# Reshaping a minibinder for MGC114703 protein

The surface this binder covers on MGC114703 protein combines a patch of neighbouring helices with a stretch near the N-terminus, and it mixes hydrophobic side chains with charged ones. The binder is a helical miniprotein of 94 residues. Nothing here is measured: the structures are computed, and each mutation's effect is inferred from the predicted interface.

Target sequence: MSNPLKQVFNKDRTFRPKRKFEPGTQRFELHKKAQASLNAGLDLKLAVQLPHGEDLNDWVAVHVVDFFNRINLIYGTISDSCTEQSCPVMSGGPKYEYRWQDDNRYRKPTALSAPKYMNLLMDWIEVQINNEGIFPTNVGTPFPKNFLQVVKKILSRLFRVFVHVYIHHFERIIHMGAEAHVNTCYKHFYYFVTELNLIDTKELEPLKEMTLRMCH

Starting binder: SIQYYWAEDLLELLEEITDGGENLSFLIVVYYALKKIAEQYLEKSKDKGEKYEKIKELTEELSEKVEKAKESKSKKDIEEAKEVIKKIIEELSK

The two are predicted to dock like this:
């Protein structure tokens, strides 16, 4: 019988953090630098800036993995409230419907329930993060030329998780007492993607008013 | 070993966060995630032996420690809850 933690997460697929970067690698050191800036109480706007002399793709890669892990954890805490019955269509309120599209089963944009969308989304991101041809772990292996295109798609889809959680499940987050963590994670994400121009500003619209109040 | 790297990452993350207010909020997020895992284990378990009873007892203890930490917001109560989290992860990993 496999580890119950592994079994539940694999089956549920709503909570699967990726392994930390290996000690002794450039990305491990860059991850530590990013965390040290946050722990020192630096302004989030400063903390997301590419450190002088560092590679943009390395900086982006460490943040994408970190955001995936944190957002996956956040969704996992409220996934029992996000059901086929409560969220039959993946959405951000009445104005925004998100349809899933991939290169396999869903070649055309397809309306899915939120829980099914989230499961497909987290699986799709995990496959790419674990793909050495996209997120190489060895210093000698270059990032692919289209790395930032892949990143922009990942971050755009991760933003939709924030949209859905804030609009449809934030009362649950407040009752749990988790709102400070969720808000800090969103602020960090927002400052990061705007600093590096990694999400089209039109896509940020569903949370524009909330973002102005938080990040003002 | 490799099958438990998530549990190690989660515990390391908890220990690296030093901000008092964000420690409590992050503790709460971890608590709800782990509670869900523990409850699924207990619900699906057909053998109600020592492991089952220990996880049941630890999960009840964790709920009490987290509620105490939410009320007090003290570092001591947060650390006590983190210790129970560690015990649950260790027991589930057996």
């Amino acid at each position: 019988m496999s580890n119950p933690l592994k079994q539940v997460f694999n089956k549920d697929r709503t909570f699967r953090p990726k392994r930390k970067f290996e000690p002794g690698t450039q990305r491990f050191e860059l991850h530590k630098k990013a965390q040290a800036s946050l722990n020192a109480g630096l302004d989030l706007k400063l903390a997301v800036q590419l450190p002088h002399g560092e590679d943009l793709n390395d900086w982006v890669a460490v943040h994408v993995v970190d955001f995936f892990n944190r957002i996956n954890l956040i969704y996992g805490t409220i996934s029992d409230s996000c059901t086929e019955q409560s969220c039959p269509v993946m959405s951000g309120g009445p104005k925004y419907e998100y349809r899933w599209q991939d290169d396999n089963r869903y070649r055309k944009p397809t309306a899915l329930s939120a829980p099914k969308y989230m499961n497909l989304l987290m699986d799709w991101i995990e496959v790419q993060i674990n793909n050495e041809g996209i997120f190489p772990t060895n210093v000698g292996t270059p990032f692919p030329k289209n790395f930032l295109q892949v990143v922009k798609k990942i971050l755009s889809r991760l933003f939709r998780v924030f949209v859905h959680v804030y609009i449809h499940h934030f009362e649950r987050i407040i009752h749990m007492g988790a709102e400070a963590h969720v808000n800090t994670c969103y602020k960090h994400f927002y400052y990061f993607v705007t600093e590096l121009n990694l999400i089209d500003t039109k896509e940020l619209e569903p949370l524009k008013e909330m973002t102005l109040r938080m990040c003002h | 070993s490799i099958q438990y790297y998530w549990a190690e990452d989660l515990l390391e993350l908890l220990e690296e966060i030093t901000d008092g207010g964000e420690n409590l909020s992050f503790l709460i997020v971890v608590y709800y995630a782990l509670k869900k895992i523990a409850e699924q284990y207990l619900e699906k378990s057909k053998d109600k032996g020592e492991k089952y009873e220990k996880i049941k007892e630890l999960t009840e203890e964790l709920s009490e420690k987290v509620e105490k930490a939410k009320e007090s917001k003290s570092k001591k109560d947060i650390e006590e809850a983190k210790e129970v989290i560690k015990k649950i992860i260790e027991e589930l990993s057996k």

Each round mutates the working design, the best binder so far. Residues belong to the binder unless marked as the target's.

## Round 1: Y4→W, E12→Y, S25→R, Y32→F

Y4 touches target N3, E12 pairs with target K20, and Y32 rests on target T77 and M176. S25 hydrogen-bonds to the target backbone at A178 and H181. What do these mutations do to the interaction?

They are predicted to loosen it greatly. No reliable pose emerges. Arginine may be too bulky so near the target backbone, though any of the four could contribute.

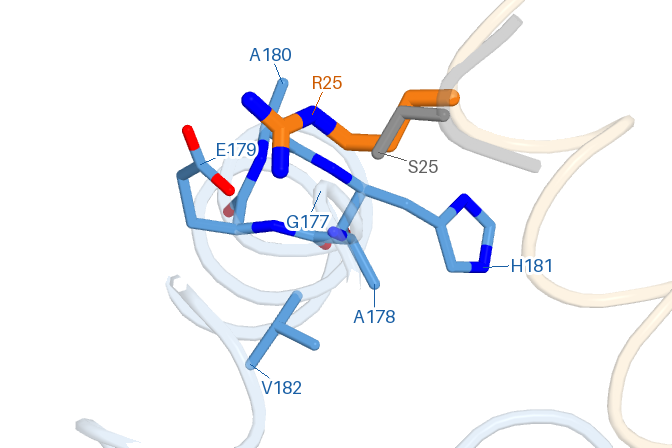
S25→R, overlaid on the earlier pose near target A178 and H181, with the old side chain gray, the new orange and target residues blue. Here and below, any dashes link polar atoms that lie close in one sampled model; the description keeps to bonds found in a majority of the models.

## Round 2: S25→M, F26→L

Both residues sit in helix 2, against target H181. Briefly, what happens to binding?

It is severely impaired in the prediction, which cannot place the binder with confidence. Crowding at position 25 or loss of the aromatic ring could be responsible.

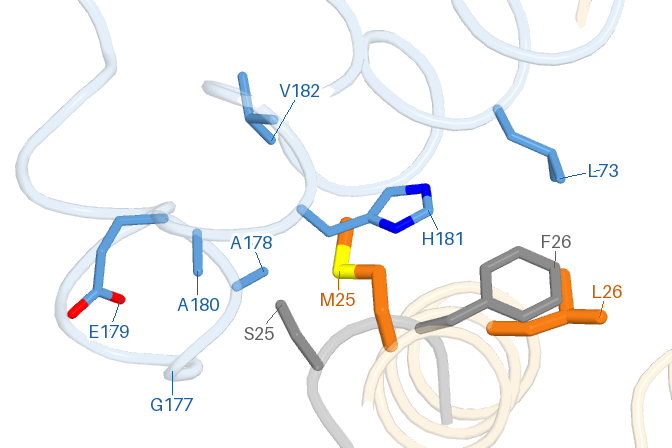
S25→M and F26→L near target L73 and H181.

## Round 3: S25→K, K36→R

S25 nestles against target A180 and H181, while K36 hydrogen-bonds to target S79. What consequence do you predict for target engagement?

Probably much weaker engagement, again without a dependable pose. A long side chain at position 25 is the common thread so far, suggesting limited room.

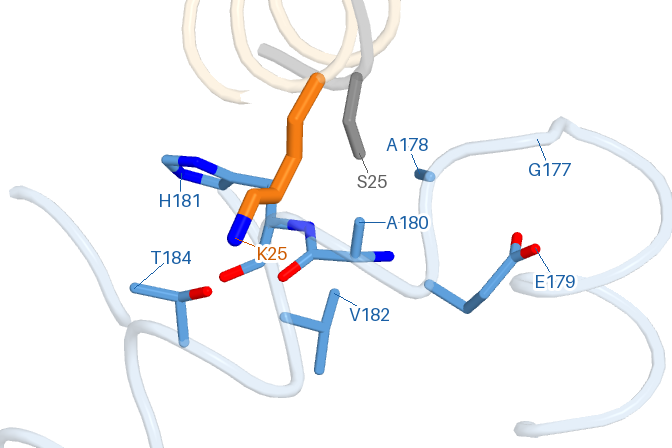
S25→K, overlaid on the earlier pose near target A180, H181 and T184.

## Round 4: L13→M, Q40→F

L13, in helix 1, has no steady partner, and Q40, in helix 2, touches target V8. After these mutations, does the binder bind more or less avidly?

More avidly, by prediction, and both are carried forward. In a shifted pose, M13 reaches target N69 and L73, while F40 stays on target V8. Methionine's flexible reach may help, but its effect is not isolated.

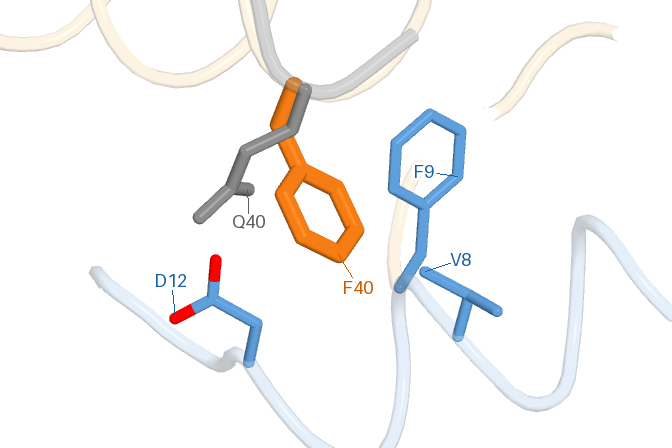
Q40→F near target V8, F9 and D12.

## Round 5: Q3→N, D9→V, V29→I, F40→D

Q3 touches target F9, and F40 target V8. D9 meets target P17 and hydrogen-bonds to the backbone of target K18. V29 lies on target L73, T77 and H181. Would you regret ordering this variant?

No, predicted binding improves, and it becomes the working design. The pose shifts: V9 spans target P17, K18 and R19, and I29 trades target H181 for A178. N3 and D40 lack steady contacts, so better hydrophobic packing at 9 and 29 is a plausible explanation.

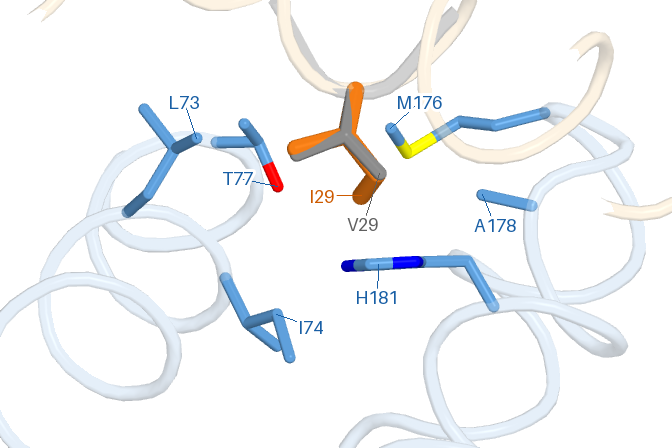
V29→I near target L73, T77 and A178.

## Round 6: E12→Q, S25→D

E12 forms a salt bridge with target R19, and S25 hydrogen-bonds to the backbone of target H181. Is binding better or worse than in the working design?

Worse, as modelled. Q12 only grazes target R19, and D25 sits near the negative target E179. A lost attraction and a new repulsion may both count.

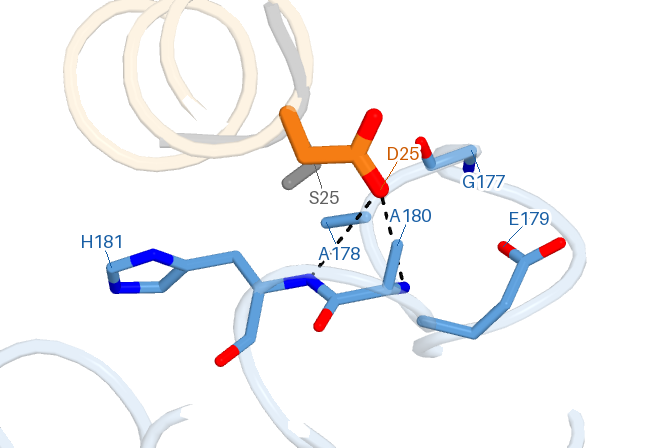
S25→D near target E179, A180 and H181.

## Round 7: V9→I, E12→R

V9 covers target P17 through R19, and E12 pairs with that same arginine. What does this do to the interaction?

It is expected to loosen it. I9 loses target R19, R12 brings a positive charge close to it, and E16 loses its hydrogen bond to target H31. Charge reversal is a likely cause.

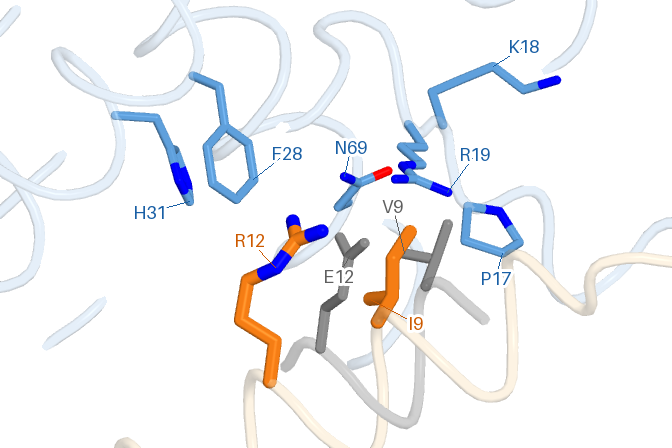
V9→I and E12→R near target P17, R19 and H31.

## Round 8: E8→V, S25→Q, I28→V, A33→T

E8 pairs with target R19. Along helix 2, S25 meets target H181, I28 target M176 and G177, and A33 target F15. In short, how does binding fare?

Far worse in the prediction, with no trustworthy pose. Enlarging S25 is again suspect, although three other mutations cloud the picture.

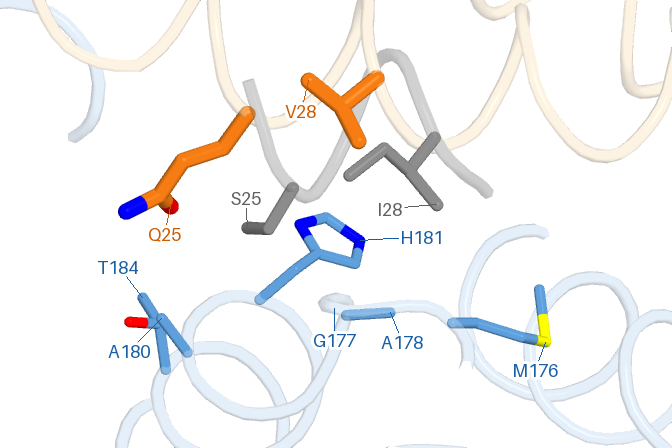
S25→Q and I28→V near target M176, G177 and H181.

## Round 9: V9→M, E16→G, S25→T, F26→Q

V9 lies along target P17 through R19, and E16 engages target H31, Q35 and R70. S25 and F26 share target H181. What would you predict for engagement?

Probably weaker engagement. The pose shifts, M9 turns toward target N69 and L73, G16 loses glutamate's contacts, T25 lacks serine's hydrogen bond, and Q26 barely reaches target H181. Several losses may add up.

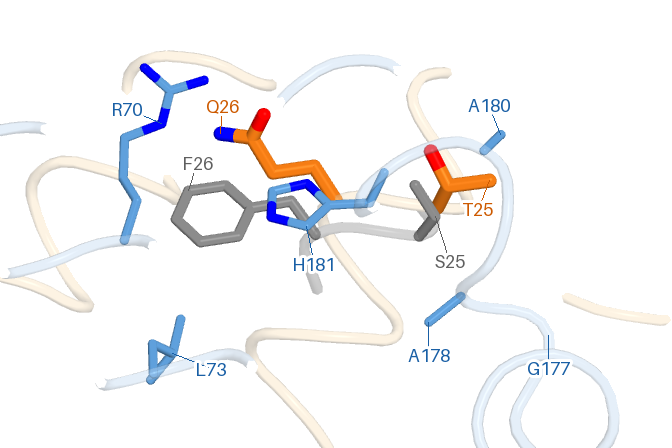
S25→T and F26→Q near target L73, A180 and H181.

## Round 10: I37→T, D40→Q

In helix 2, I37 leans on target F15, while D40 has no steady partner. Does the mutated binder hold on more or less avidly?

Much more avidly, the prediction suggests, and both mutations join the working design. T37 only brushes target F15, and Q40 target D12, which hardly explains so large a gain. Removing a negative charge near target D12 may help, as may new contacts elsewhere: Y5 with target R19, L10 with target P17, and T18 with target N39.

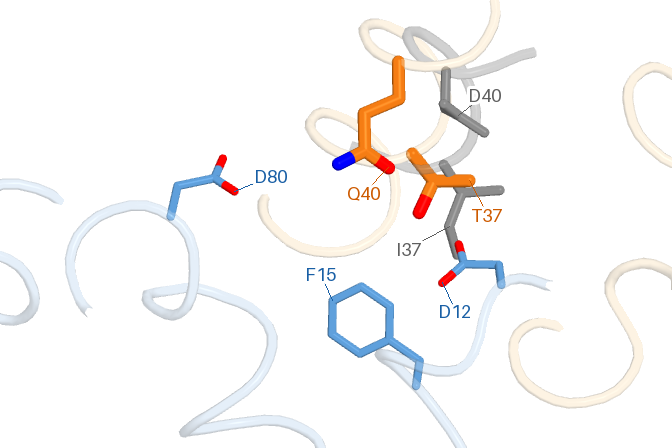
I37→T and D40→Q near target D12, F15 and D80.

## Round 11: E16→Y, I17→Q, T18→H, A33→W

E16 hydrogen-bonds to target H31. In the following loop, I17 skims target N39 and T18 hydrogen-bonds to it. A33 touches target F15. Is this an order you would regret?

Probably, as predicted binding falls sharply. Y16 loses target H31 and H18 loses threonine's hydrogen bonds, although the Q17 backbone bonds to target N39. W33 adds target L73, but its bulk may force the accompanying shift in pose.

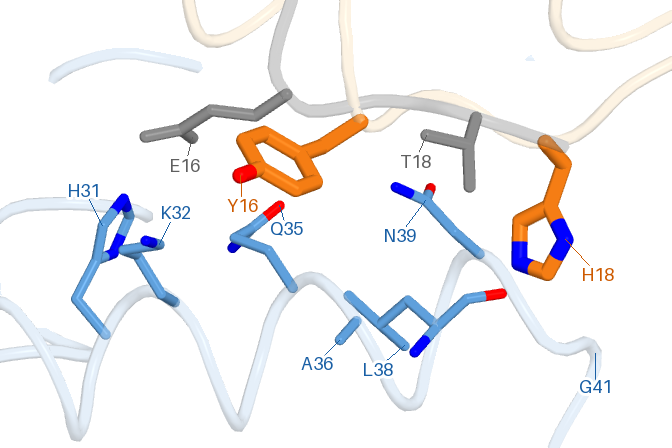
E16→Y and T18→H near target H31, Q35 and N39.

## Round 12: I28→N, I29→F

I28 lightly touches target M176 and G177, while I29 sits among target L73, I74, T77, A178 and H181. Does this pair leave binding better or worse?

Far worse, as computed. N28 hydrogen-bonds to the backbone of target G177, and F29 keeps isoleucine's partners, but the pose shifts and L10 leaves target P17. The ring may fit poorly.

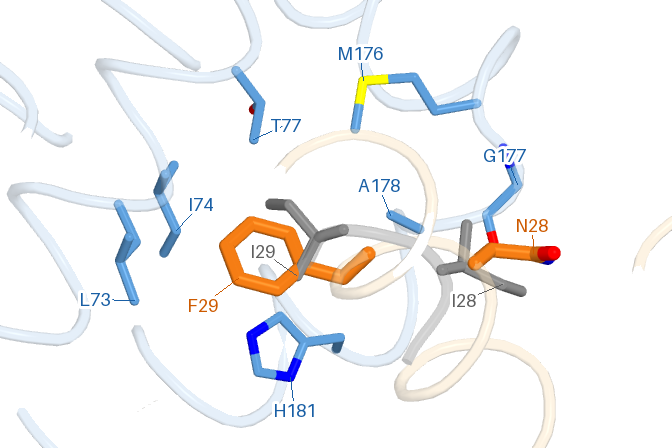
I28→N and I29→F near target L73, T77 and G177.

## Round 13: E22→L, F26→Q, I29→L, Y32→E

These residues line helix 2: E22 on target T184, F26 and I29 on target L73 and H181, and Y32 on target T77 and M176. What becomes of the interaction?

It loosens drastically in the prediction. The binder adopts a different pose, with L22 and Q26 grazing target N39, and L29 and E32 lacking steady contacts. Making two aromatics polar probably undermines the hydrophobic face.

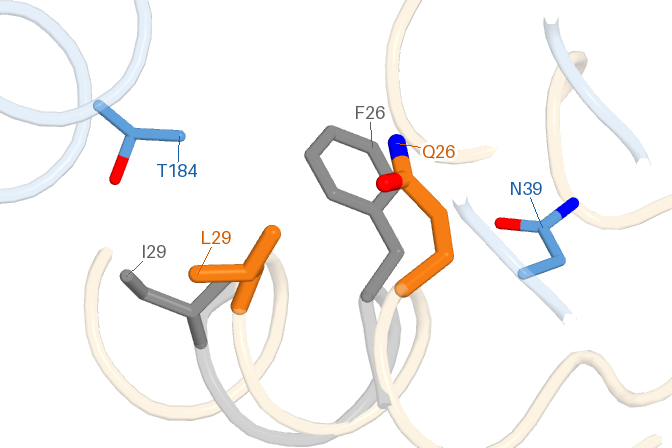
I29→L and F26→Q with target N39 and T184, the old binder overlaid on the new pose.

## Round 14: W6→Y, V9→N, I17→S, K36→Q

W6 and V9 share target P17, and I17 skims target N39. K36 touches target F15, hydrogen-bonds to target G76 and S79, and pairs with target D80. Briefly, what is the effect on binding?

A large predicted loss. Y6 keeps tryptophan's partners, but N9 moves to target K20, S17 has no steady contact, and Q36 only grazes its neighbours. Losing lysine's charge and valine's packing may both matter.

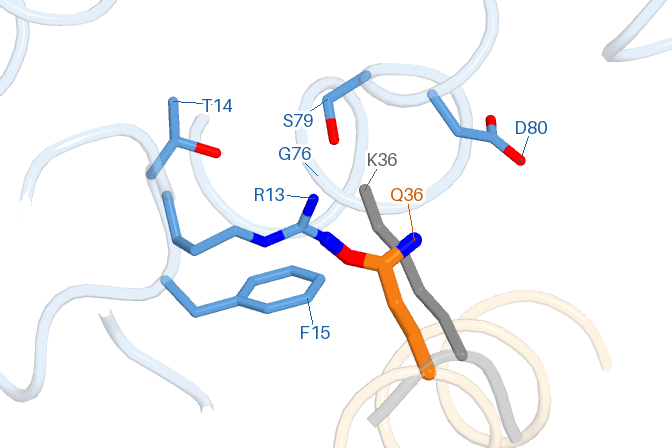
K36→Q near target G76, S79 and D80.

## Round 15: W6→A, Y32→V

W6 covers target F15 and P17, and Y32 covers target T77 and M176. What do you expect for engagement?

Much weaker engagement is predicted. As the pose shifts, A6 retains only target P17, and V32 only target T77. Smaller side chains probably cannot span what the rings cover.

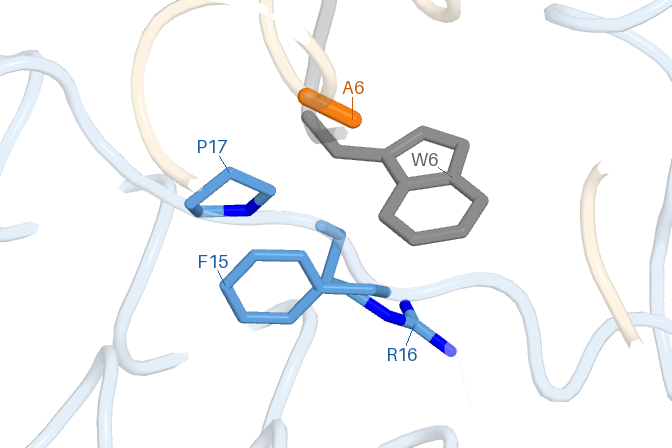
W6→A near target F15, R16 and P17.

## Round 16: I29→F, K70→R

I29 occupies the patch around target L73 and T77, and K70, in helix 3, just reaches target M176. Is binding more or less avid afterwards?

Far less avid, by prediction. F29 adds target M176, and R70 hydrogen-bonds to that residue's backbone, while T18 loses its backbone bond to target N39. These contacts leave the large drop unexplained, but with round 12 they cast suspicion on phenylalanine's shape.

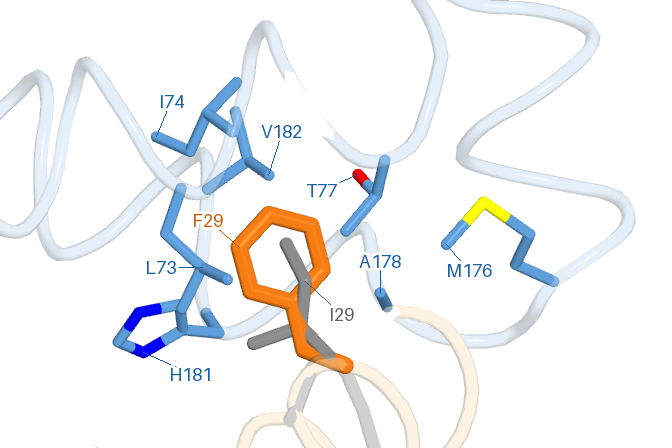
I29→F near target L73, M176 and H181.

## Round 17: W6→A, I29→F

W6 rests on target F15 and P17, and I29 on the target's helical patch. Would ordering this combination be cause for regret?

Probably, since modelled binding is much worse. The pose shifts, A6 has no steady contact, and F29 loses target A178. Both mutations recur from earlier losses, though neither is tested alone.

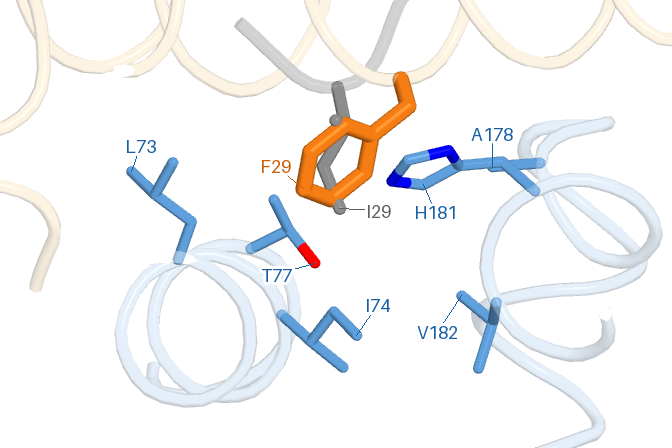
I29→F near target I74, T77 and A178.

## Round 18: I2→L, E8→I, M13→Q, E16→L

I2 has no steady partner, and E8 brushes target R19. M13 lies against target N69 and R70, and E16 hydrogen-bonds to target H31. Does this variant bind better or worse than the working design?

Much worse, the prediction says. In a shifted pose, L2 finds target F9, I8 stays marginal, Q13 trades packing for a hydrogen bond to target D66, and L16 loses target H31. The new contacts apparently cannot replace the old.

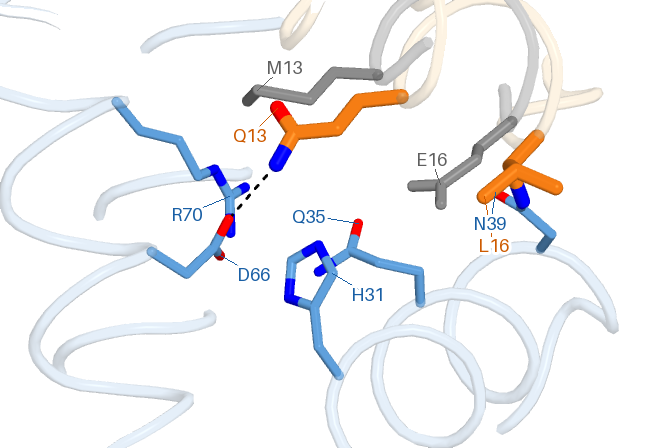
E16→L and M13→Q near target H31, D66 and R70, the old binder overlaid on the new pose.

## What this target wants from a binder

The best design comes from round 10 and is predicted to bind far better than the start. It carries Q3→N, D9→V, L13→M, V29→I and I37→T, with position 40 back at glutamine.

Final binder: SINYYWAEVLLEMLEEITDGGENLSFLIIVYYALKKTAEQYLEKSKDKGEKYEKIKELTEELSEKVEKAKESKSKKDIEEAKEVIKKIIEELSK

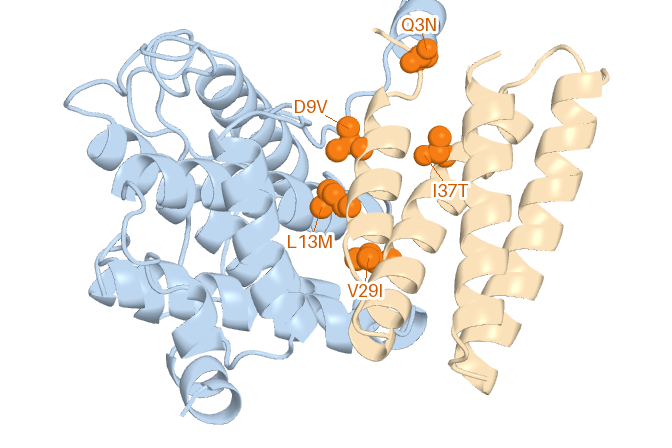
The final complex, with the target pale blue, the binder pale orange and side chains that differ from the start as orange spheres.

Because mutations always come in groups, preferences at single positions are inferences. On helix 1, the predictions favor a large aromatic at 6 and compact hydrophobic residues at 9 and 10, against the target loop from F15 to R19. They also favor methionine at 13, glutamates at 12 and 16 facing target R19 and H31, and, in the next loop, threonine at 18 bonding to target N39.

On helix 2, they favor a small serine at 25, aromatics at 26 and 32, and isoleucine at 29, over target L73, T77 and H181. Lysine at 36 complements target D80, while threonine at 37 and glutamine at 40 do well together at the edge.

The predictions argue against enlarging S25, putting phenylalanine at 29, trimming away the aromatic rings, or placing like charges beside target R19 and E179.